The target is a thioredoxin family protein from Pseudomonas qingdaonensis: VSAWQTVNTPAALDGLLAEARAAGQPLLLDWYADWCISCKVIKHDVLGDPAVQAQLQGYRLVRFDITESNAEQRALLDRYQLFGPPGFLVFAANGSEKTDSRVIGEVKAGEFAEHLARIRSEVGL

The starting binder is a nanobody, numbered sequentially along its chain: EVQLQESGGGLVQAGGSLRLSCAASGSISIIYMAGWYRQAPGKQREVVAVIYEGDYTEYVDSVKGRFTISRDNAKNTVYLQMNSLKPEDTAVYYCNVQTGRVGAKSEWGKGTLVTVSS

Predicted complex (target, then binder):
Amino acid sequence: VSAWQTVNTPAALDGLLAEARAAGQPLLLDWYADWCISCKVIKHDVLGDPAVQAQLQGYRLVRFDITESNAEQRALLDRYQLFGPPGFLVFAANGSEKTDSRVIGEVKAGEFAEHLARIRSEVGL
Amino acid sequence: EVQLQESGGGLVQAGGSLRLSCAASGSISIIYMAGWYRQAPGKQREVVAVIYEGDYTEYVDSVKGRFTISRDNAKNTVYLQMNSLKPEDTAVYYCNVQTGRVGAKSEWGKGTLVTVSS
Repeated sequence: VSAWQTVNTPAALDGLLAEARAAGQPLLLDWYADWCISCKVIKHDVLGDPAVQAQLQGYRLVRFDITESNAEQRALLDRYQLFGPPGFLVFAANGSEKTDSRVIGEVKAGEFAEHLARIRSEVGL
Repeated sequence: EVQLQESGGGLVQAGGSLRLSCAASGSISIIYMAGWYRQAPGKQREVVAVIYEGDYTEYVDSVKGRFTISRDNAKNTVYLQMNSLKPEDTAVYYCNVQTGRVGAKSEWGKGTLVTVSS
């Protein structure tokens, strides 16, 4: 069972990114909000899928919760050039984001597992 | 390849209205999420309004109740209805769309100028 660590401030996210980089661990960042229906579909139908779970092995799993949609959180979205949830951002073991590997919107489990499988070596797994 | 064509900007007096359009064309695409951003002279680009899958919307506080984002999926077009315009709304308005899920890329328009005179 994969354990997601949830944060809701830019400082907390930056800290987790720094920790993962220092540990040489790739990081998967999930943009989430309680008001996001697609996020709930992904959580229930995609992230629990056995093929997806197998591909999540090795990643630091971080969820950024923007339910409050406060100014600090929106500024962070702008920094990453994101509209909001749902979205997955991928950071390689060296700490750099693989921007061409983002997954946006309500992805299917099979598609997500295949994507993660394709990028494993690029992120350091 | 997706191209964006913004239109509807112009000069308007305070209290007036404008409707911006952002038409997506090119290779077959589906707009999953889209937004309008603006950049006033000397300021950073800021998000104005976002429309998500399922037509959920969010707005920056300064435009809530005055601006409405919408889309017409049949035309692959995103709109921003701007009412009760203020001089502070003067900016170049940019459309941004998300057209893929896996390996997703943002596409930006060239912008359309909105000038609100006092």

The site consists mostly of target loops, which present Trp35, Phe83 and Gly84, and the stretch from Arg102 to Val107. Helices contribute Arg74, Asp78 and His115. At the start, the binder's Met33, Tyr37, Val50, Asn96 and Gln98 surround target Phe83, its CDR2 loop covers target Trp35, and its CDR3 loop forms backbone hydrogen bonds with target Arg102 and Ile104.

All structures and binding effects described here are computed, not measured. Each mutant is made from, and compared with, the best design so far, called the template.

## Mutant 1: M33I/Y52F

M33I/Y52F is predicted to bind worse than the starting design. In the template, binder Met33 lies against target Phe83 and Ile104, while binder Tyr52 touches target Trp35 and Gly84 and hydrogen-bonds to the Phe83 backbone. The mutant has no reliable pose, so the cost cannot be assigned to either the branched isoleucine or the missing hydroxyl.

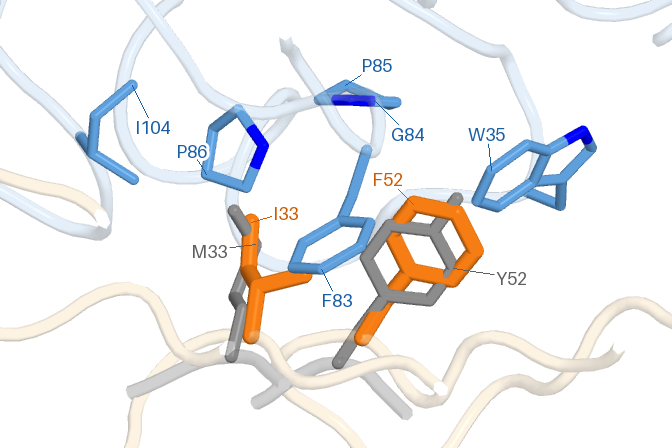
M33I/Y52F near target Trp35, Phe83, Gly84 and Ile104, with old side chains gray, new ones orange and target residues blue. Each close-up shows one of several predicted models, with close polar atoms joined by dashes; the description keeps to bonds found in a majority of the models.

## Mutant 2: Y52L

Y52L is predicted to bind much better. Leucine gives up the tyrosine's hydrogen bond, but keeps the contacts with target Trp35 and Gly84 and adds packing against Phe83. A compact aliphatic group probably fits this aromatic surface more closely. Elsewhere, binder Val47 reaches target Asp78, and binder Glu53 no longer sits near the like charge of target Glu106. This mutant becomes the template.

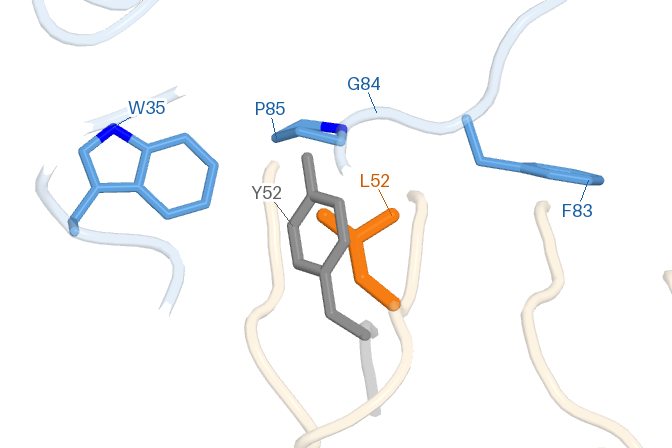
Y52L with target Trp35, Phe83, Gly84 and Pro85.

## Mutant 3: V50T/A104F

V50T/A104F comes out behind in the prediction. Binder Thr50 still touches target Phe83, though it brings a hydroxyl to a nonpolar contact. Binder Phe104 rests on target Arg102 and Ile104 but lacks the backbone hydrogen bond that alanine makes with Arg102. The salt bridge from binder Glu58 to target Arg74 also disappears. Either substitution could be responsible.

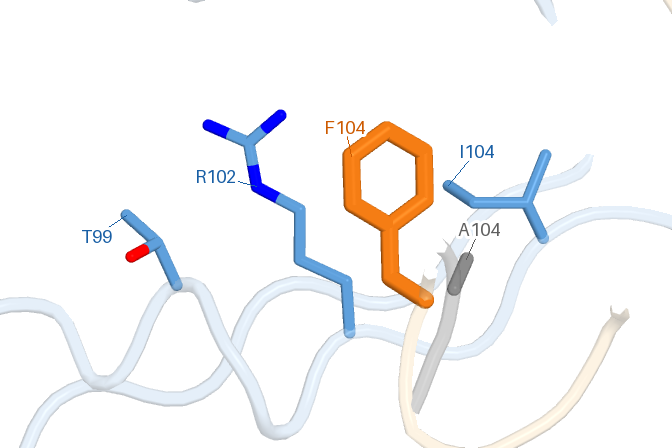
A104F with target Thr99, Arg102 and Ile104.

## Mutant 4: R101V

With R101V, predicted binding is essentially unchanged. This CDR3 residue keeps its backbone hydrogen bond to target Ile104, while its packing shifts from target Ile104, Gly105 and Glu106 to Val107. The main chain may therefore matter more here than the positive charge. The template retains arginine.

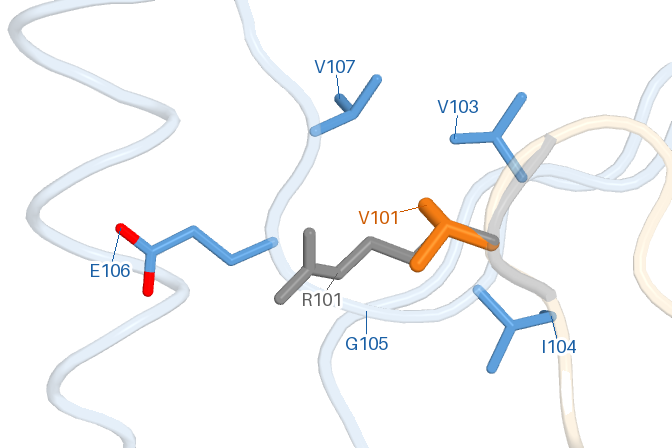
R101V beside the target stretch from Val103 to Val107.

## Mutant 5: G35L

G35L is predicted to bind much worse. Binder Gly35, in CDR1, only grazes target Phe83, and with leucine there the complex cannot be modelled with confidence. The absence of a side chain may be what leaves room for the target's ring.

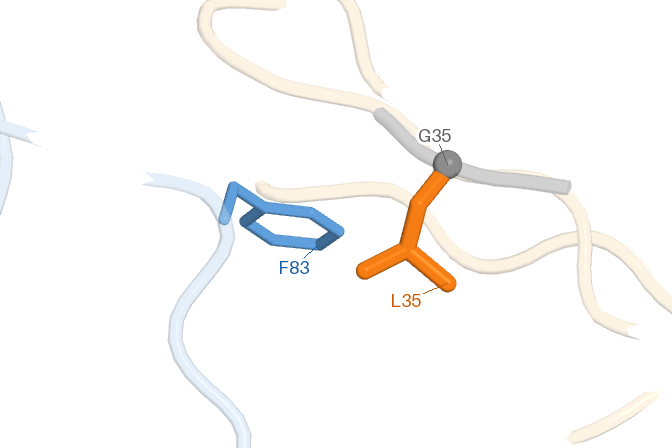
G35L, overlaid on the template's pose, with target Phe83.

## Mutant 6: G35L/N96Y

G35L/N96Y falls far behind in the prediction. Binder Asn96, in CDR3, packs against target Phe83 in the template, so both substitutions add bulk around the same ring, and no dependable pose emerges. Because G35L alone is already very costly, this says little about tyrosine except that it does not compensate.

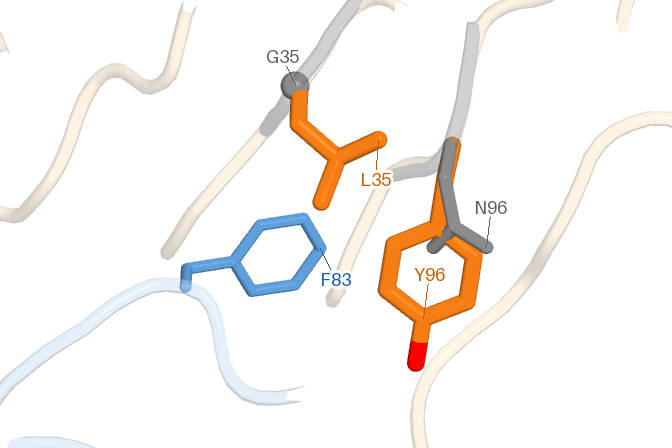
G35L/N96Y, overlaid on the template's pose, with target Phe83.

## Mutant 7: A34Y/E58G

For A34Y/E58G, predicted binding is much weaker. Binder Ala34 has only marginal contact with target Phe83, whereas binder Glu58 forms a salt bridge with target Arg74. Glycine cannot supply that charge, and tyrosine needs far more room than alanine. The mutant's placement is uncertain, and the two effects cannot be separated.

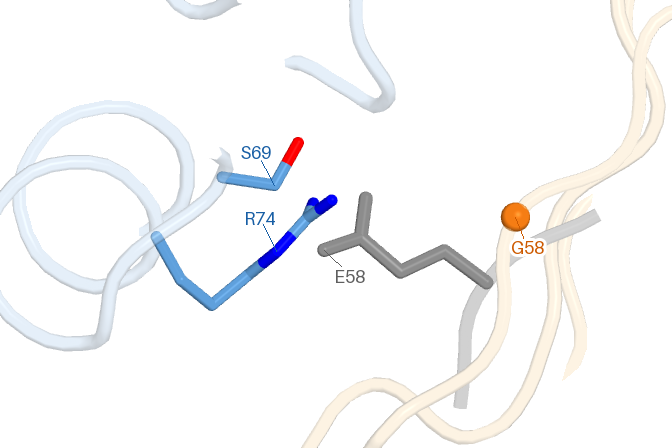
E58G with target Ser69 and Arg74.

## Mutant 8: V102I/A104S

V102I/A104S comes out ahead in the prediction. Binder Val102 touches target Glu111 and His115, and the longer isoleucine extends this packing to Val103 and Val107. Binder Ser104 holds no stable contact, losing alanine's backbone bond to target Arg102 and its packing on target Ile104. Better nonpolar coverage by isoleucine is a plausible explanation, but neither substitution is tested alone. Both pass into the template.

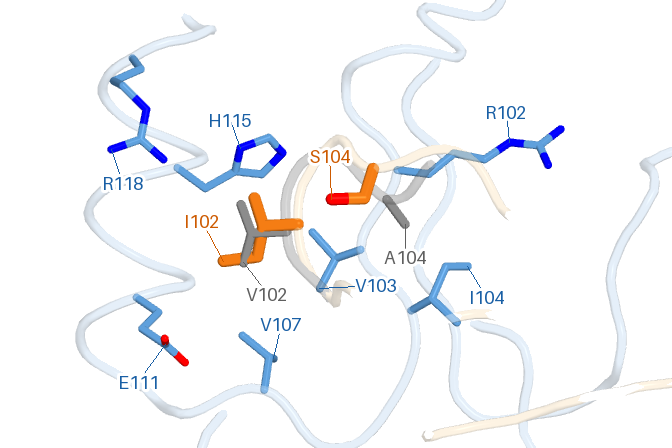
V102I/A104S with target Arg102, Val103, Ile104, Val107, Glu111 and His115.

## Mutant 9: L52D/Y56V

L52D/Y56V is predicted to bind far worse. Binder Leu52 and Tyr56, both in CDR2, cover target Trp35 in the template, and the mutant yields no trustworthy pose. Aspartate would put a charge against a nonpolar surface, and valine would offer the indole ring less area than tyrosine does. Both may contribute.

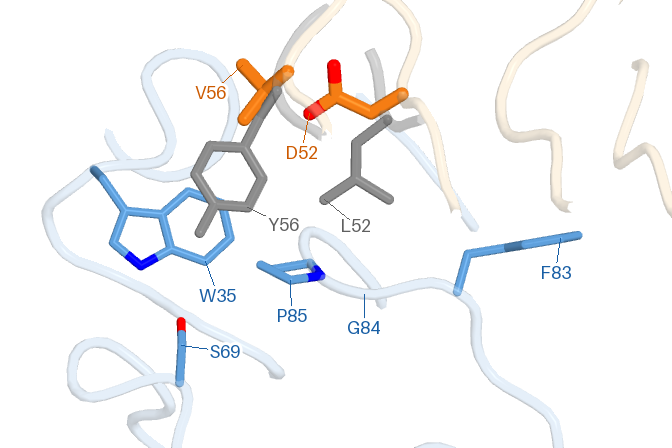
L52D/Y56V, overlaid on the template's pose, with target Trp35, Phe83 and Gly84.

## Mutant 10: A34K

Predicted binding is much weaker with A34K. Like alanine, the lysine hardly reaches target Phe83, so the effect appears indirect. Binder Gln98 loses target Ile104, binder Val47 loses target Arg74, and binder Glu53 approaches the like-charged target Glu106, though it gains a hydrogen bond to target Ser38. This position usually faces a nanobody's core, where a long, charged chain could displace neighbouring residues.

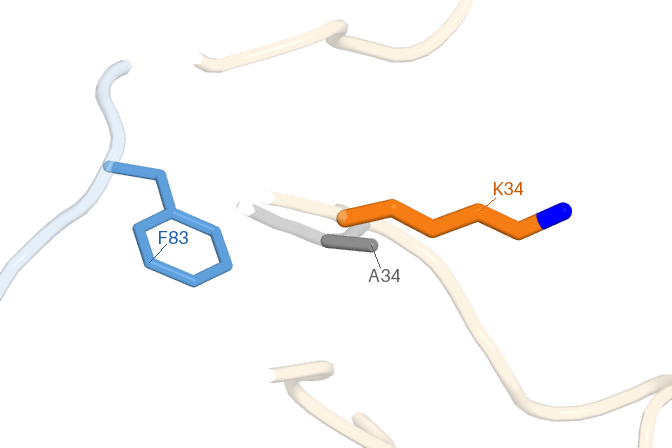
A34K with target Phe83.

## Mutant 11: K105N

K105N is predicted to bind better. Binder Lys105, in CDR3, has no lasting contact with the target, whereas asparagine settles against target Phe83. Binder Tyr37 also packs on that ring, and binder Arg101 gains a hydrogen bond to the backbone of target Ile104, although binder Ile102 and Ser106 give up some packing. A short, neutral amide seems to suit the edge of this cluster better than a long cation. Asn105 joins the template.

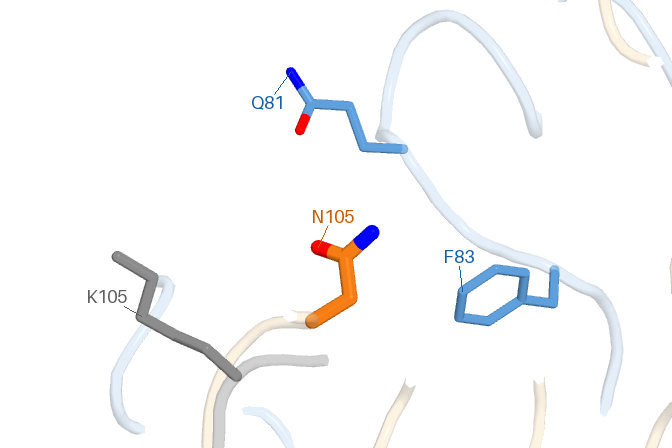
K105N with target Gln81 and Phe83.

## Mutant 12: G100D

G100D comes out far behind in the prediction. Binder Gly100 just brushes target Ile104 and directly precedes the CDR3 residues that pair with the target's backbone. No convincing pose is found with aspartate. The loop may need a conformation that glycine adopts easily, or the carboxylate may be poorly tolerated beside the target's isoleucine.

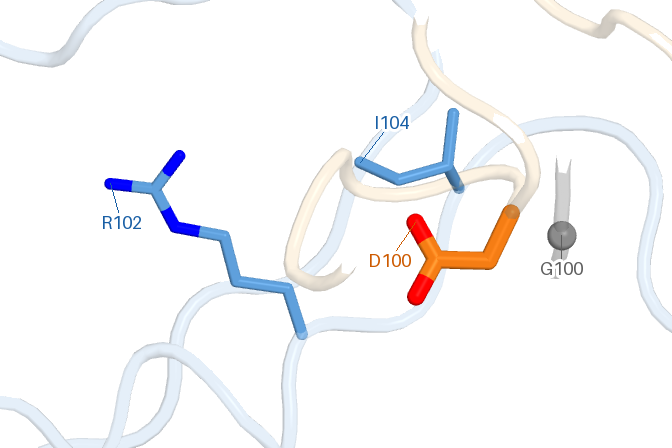
G100D, overlaid on the template's pose, with target Arg102 and Ile104.

## Mutant 13: Q98M/N105L

Q98M/N105L is predicted to bind much worse. Binder Met98 touches target Phe83 and Ile104, as glutamine does, and binder Leu105 keeps Phe83 while adding target Gln81. Only binder Asn96 loses its contact with Phe83, which hardly explains so large a drop. Making this pair of amides nonpolar is not rewarded, even beside an aromatic ring.

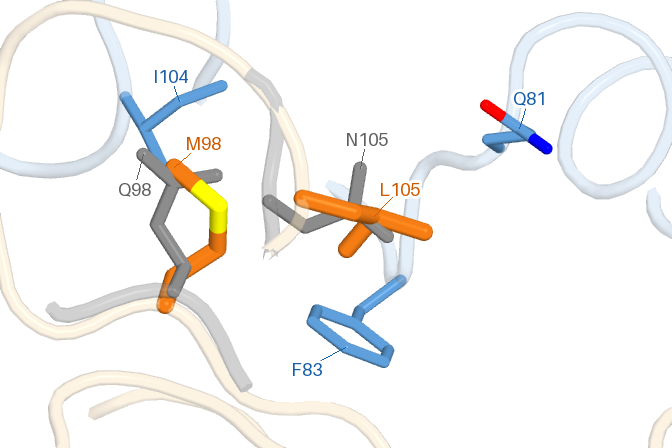
Q98M/N105L with target Gln81, Phe83 and Ile104.

## Mutant 14: Y56H/R101G

With Y56H/R101G, predicted binding is far weaker. Binder His56 stays on target Trp35. Binder Gly101 keeps the main-chain bond to target Ile104, but loses arginine's additional hydrogen bond there and its packing on target Gly105 and Glu106. Binder Tyr32 gains contacts nearby, while binder Met33, Glu53 and Asn105 lose some. Glycine may leave CDR3 too flexible, though a cost from histidine cannot be excluded.

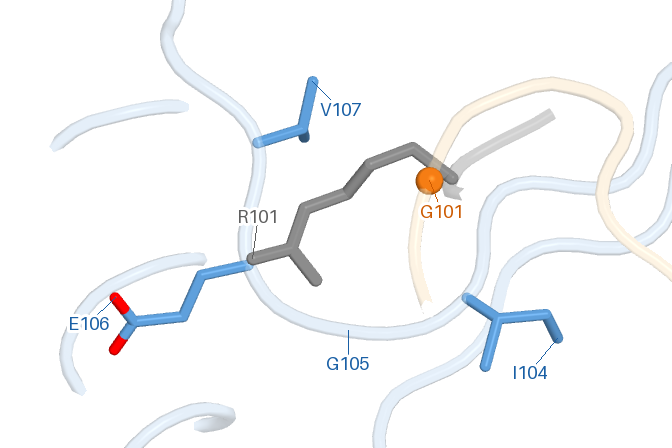
R101G with target Ile104, Gly105, Glu106 and Val107.

## Mutant 15: A34D

A34D is predicted to bind much worse. Binder Ala34 offers little direct contact to lose, being barely within reach of target Phe83, yet the mutant has no well-defined pose. As with lysine, a larger, charged group probably disturbs the binder's own packing beneath the interface.

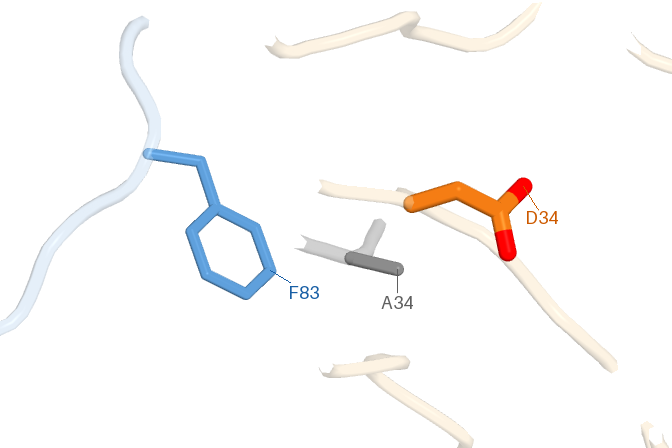
A34D with target Phe83.

## Mutant 16: L52N

L52N ends up far behind in the prediction. Asparagine is close to leucine in size and shape, but the complex can no longer be placed reliably. The likely reason is polarity: an amide held against target Trp35, Phe83 and Gly84 would shed water without matching the hydrophobic packing of binder Leu52.

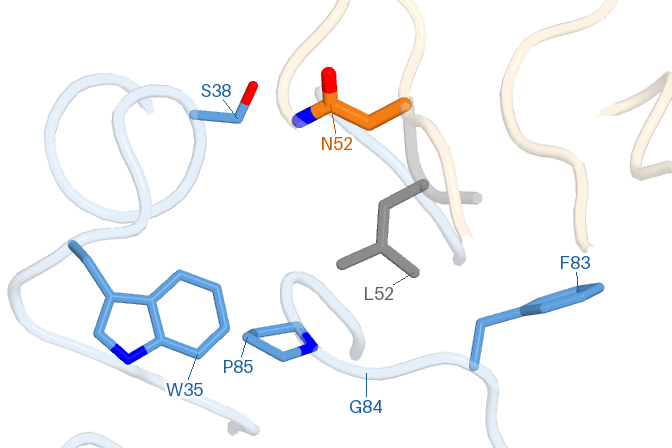
L52N with target Trp35, Ser38, Phe83, Gly84 and Pro85.

## Mutant 17: A34I

Predicted binding is much weaker for A34I. Isoleucine, like alanine, scarcely meets target Phe83. Binder Asn105 leaves that ring, binder Arg101 loses its additional hydrogen bond to target Ile104, and binder Glu53 moves near target Glu106. Since a nonpolar replacement fares poorly too, size is the simplest explanation common to the substitutions at position 34.

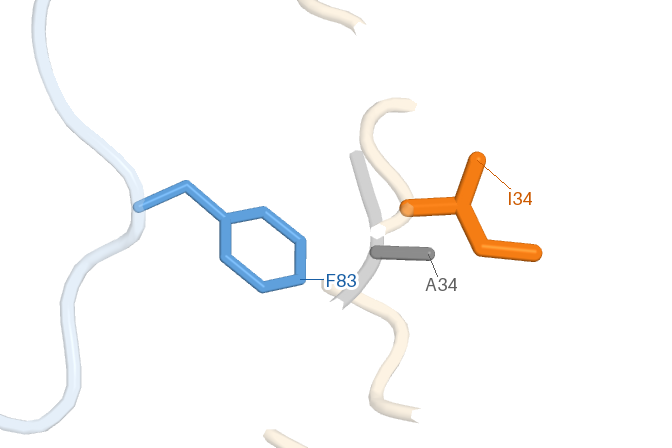
A34I with target Phe83.

## Mutant 18: R101F

R101F is predicted to bind far worse. In the template, binder Arg101 hydrogen-bonds to the backbone of target Ile104 and lies along Gly105 and Glu106, but the phenylalanine mutant gives no credible pose. Valine is tolerated in an earlier template, so loss of charge is unlikely to be the whole cause. A broad, rigid ring may obstruct the approach of the two backbones.

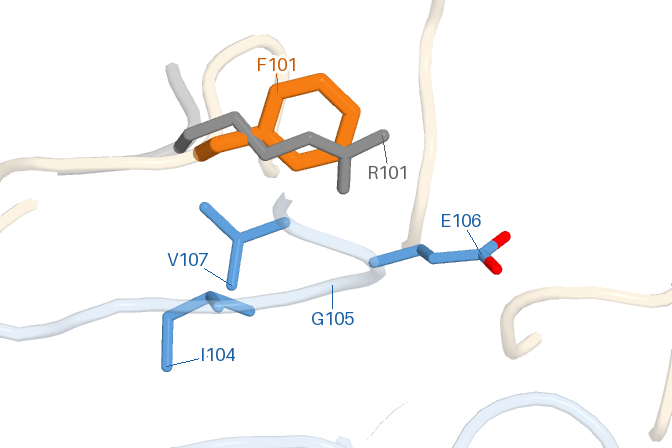
R101F with target Ile104, Gly105, Glu106 and Val107.

## The resulting design

The best design is mutant 11, which carries Y52L/V102I/A104S/K105N: EVQLQESGGGLVQAGGSLRLSCAASGSISIIYMAGWYRQAPGKQREVVAVILEGDYTEYVDSVKGRFTISRDNAKNTVYLQMNSLKPEDTAVYYCNVQTGRIGSNSEWGKGTLVTVSS

It is predicted to bind much better than the starting nanobody, and its interface is modelled with confidence. In this complex, binder Ser104 forms a backbone hydrogen bond with target Thr99, and the salt bridge from binder Glu58 is absent.

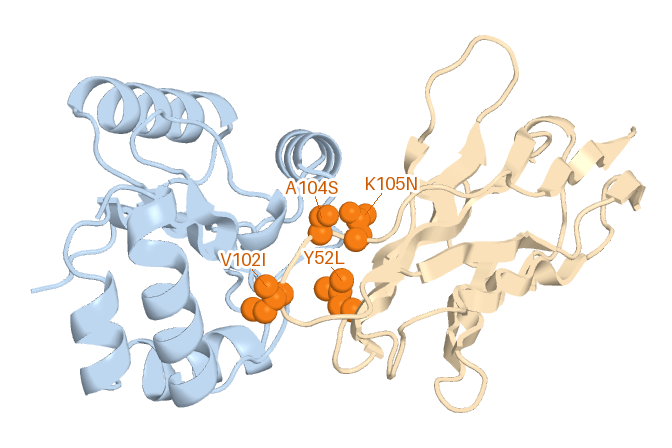
The whole final complex, with the target pale blue, the binder pale orange and the side chains that differ from the start as orange spheres.

## What the target asks of a binder

The predictions favor a close-fitting enclosure for target Phe83, built from binder Met33, Tyr37, Val50, Leu52, Asn96, Gln98 and Asn105. Position 52 gives the largest gain and does best with leucine, which joins Tyr56 in covering target Trp35. Position 105 prefers asparagine to lysine, and replacing it and Gln98 together with nonpolar residues is costly.

They also favor a CDR3 whose backbone pairs with the target's, through binder Arg101 to target Ile104 and binder Gly103 to target Arg102. Arginine serves at position 101, as does valine in the one template where it is tried. Isoleucine at 102, introduced together with serine at 104, packs against target Val103 and His115.

The changes to avoid, according to the predictions, are a polar side chain at binder position 52, phenylalanine at 101, and added bulk or charge at Ala34, Gly35 and Gly100. These small residues barely contact the target, but they appear to provide the space and backbone shape on which the rest of the interface depends.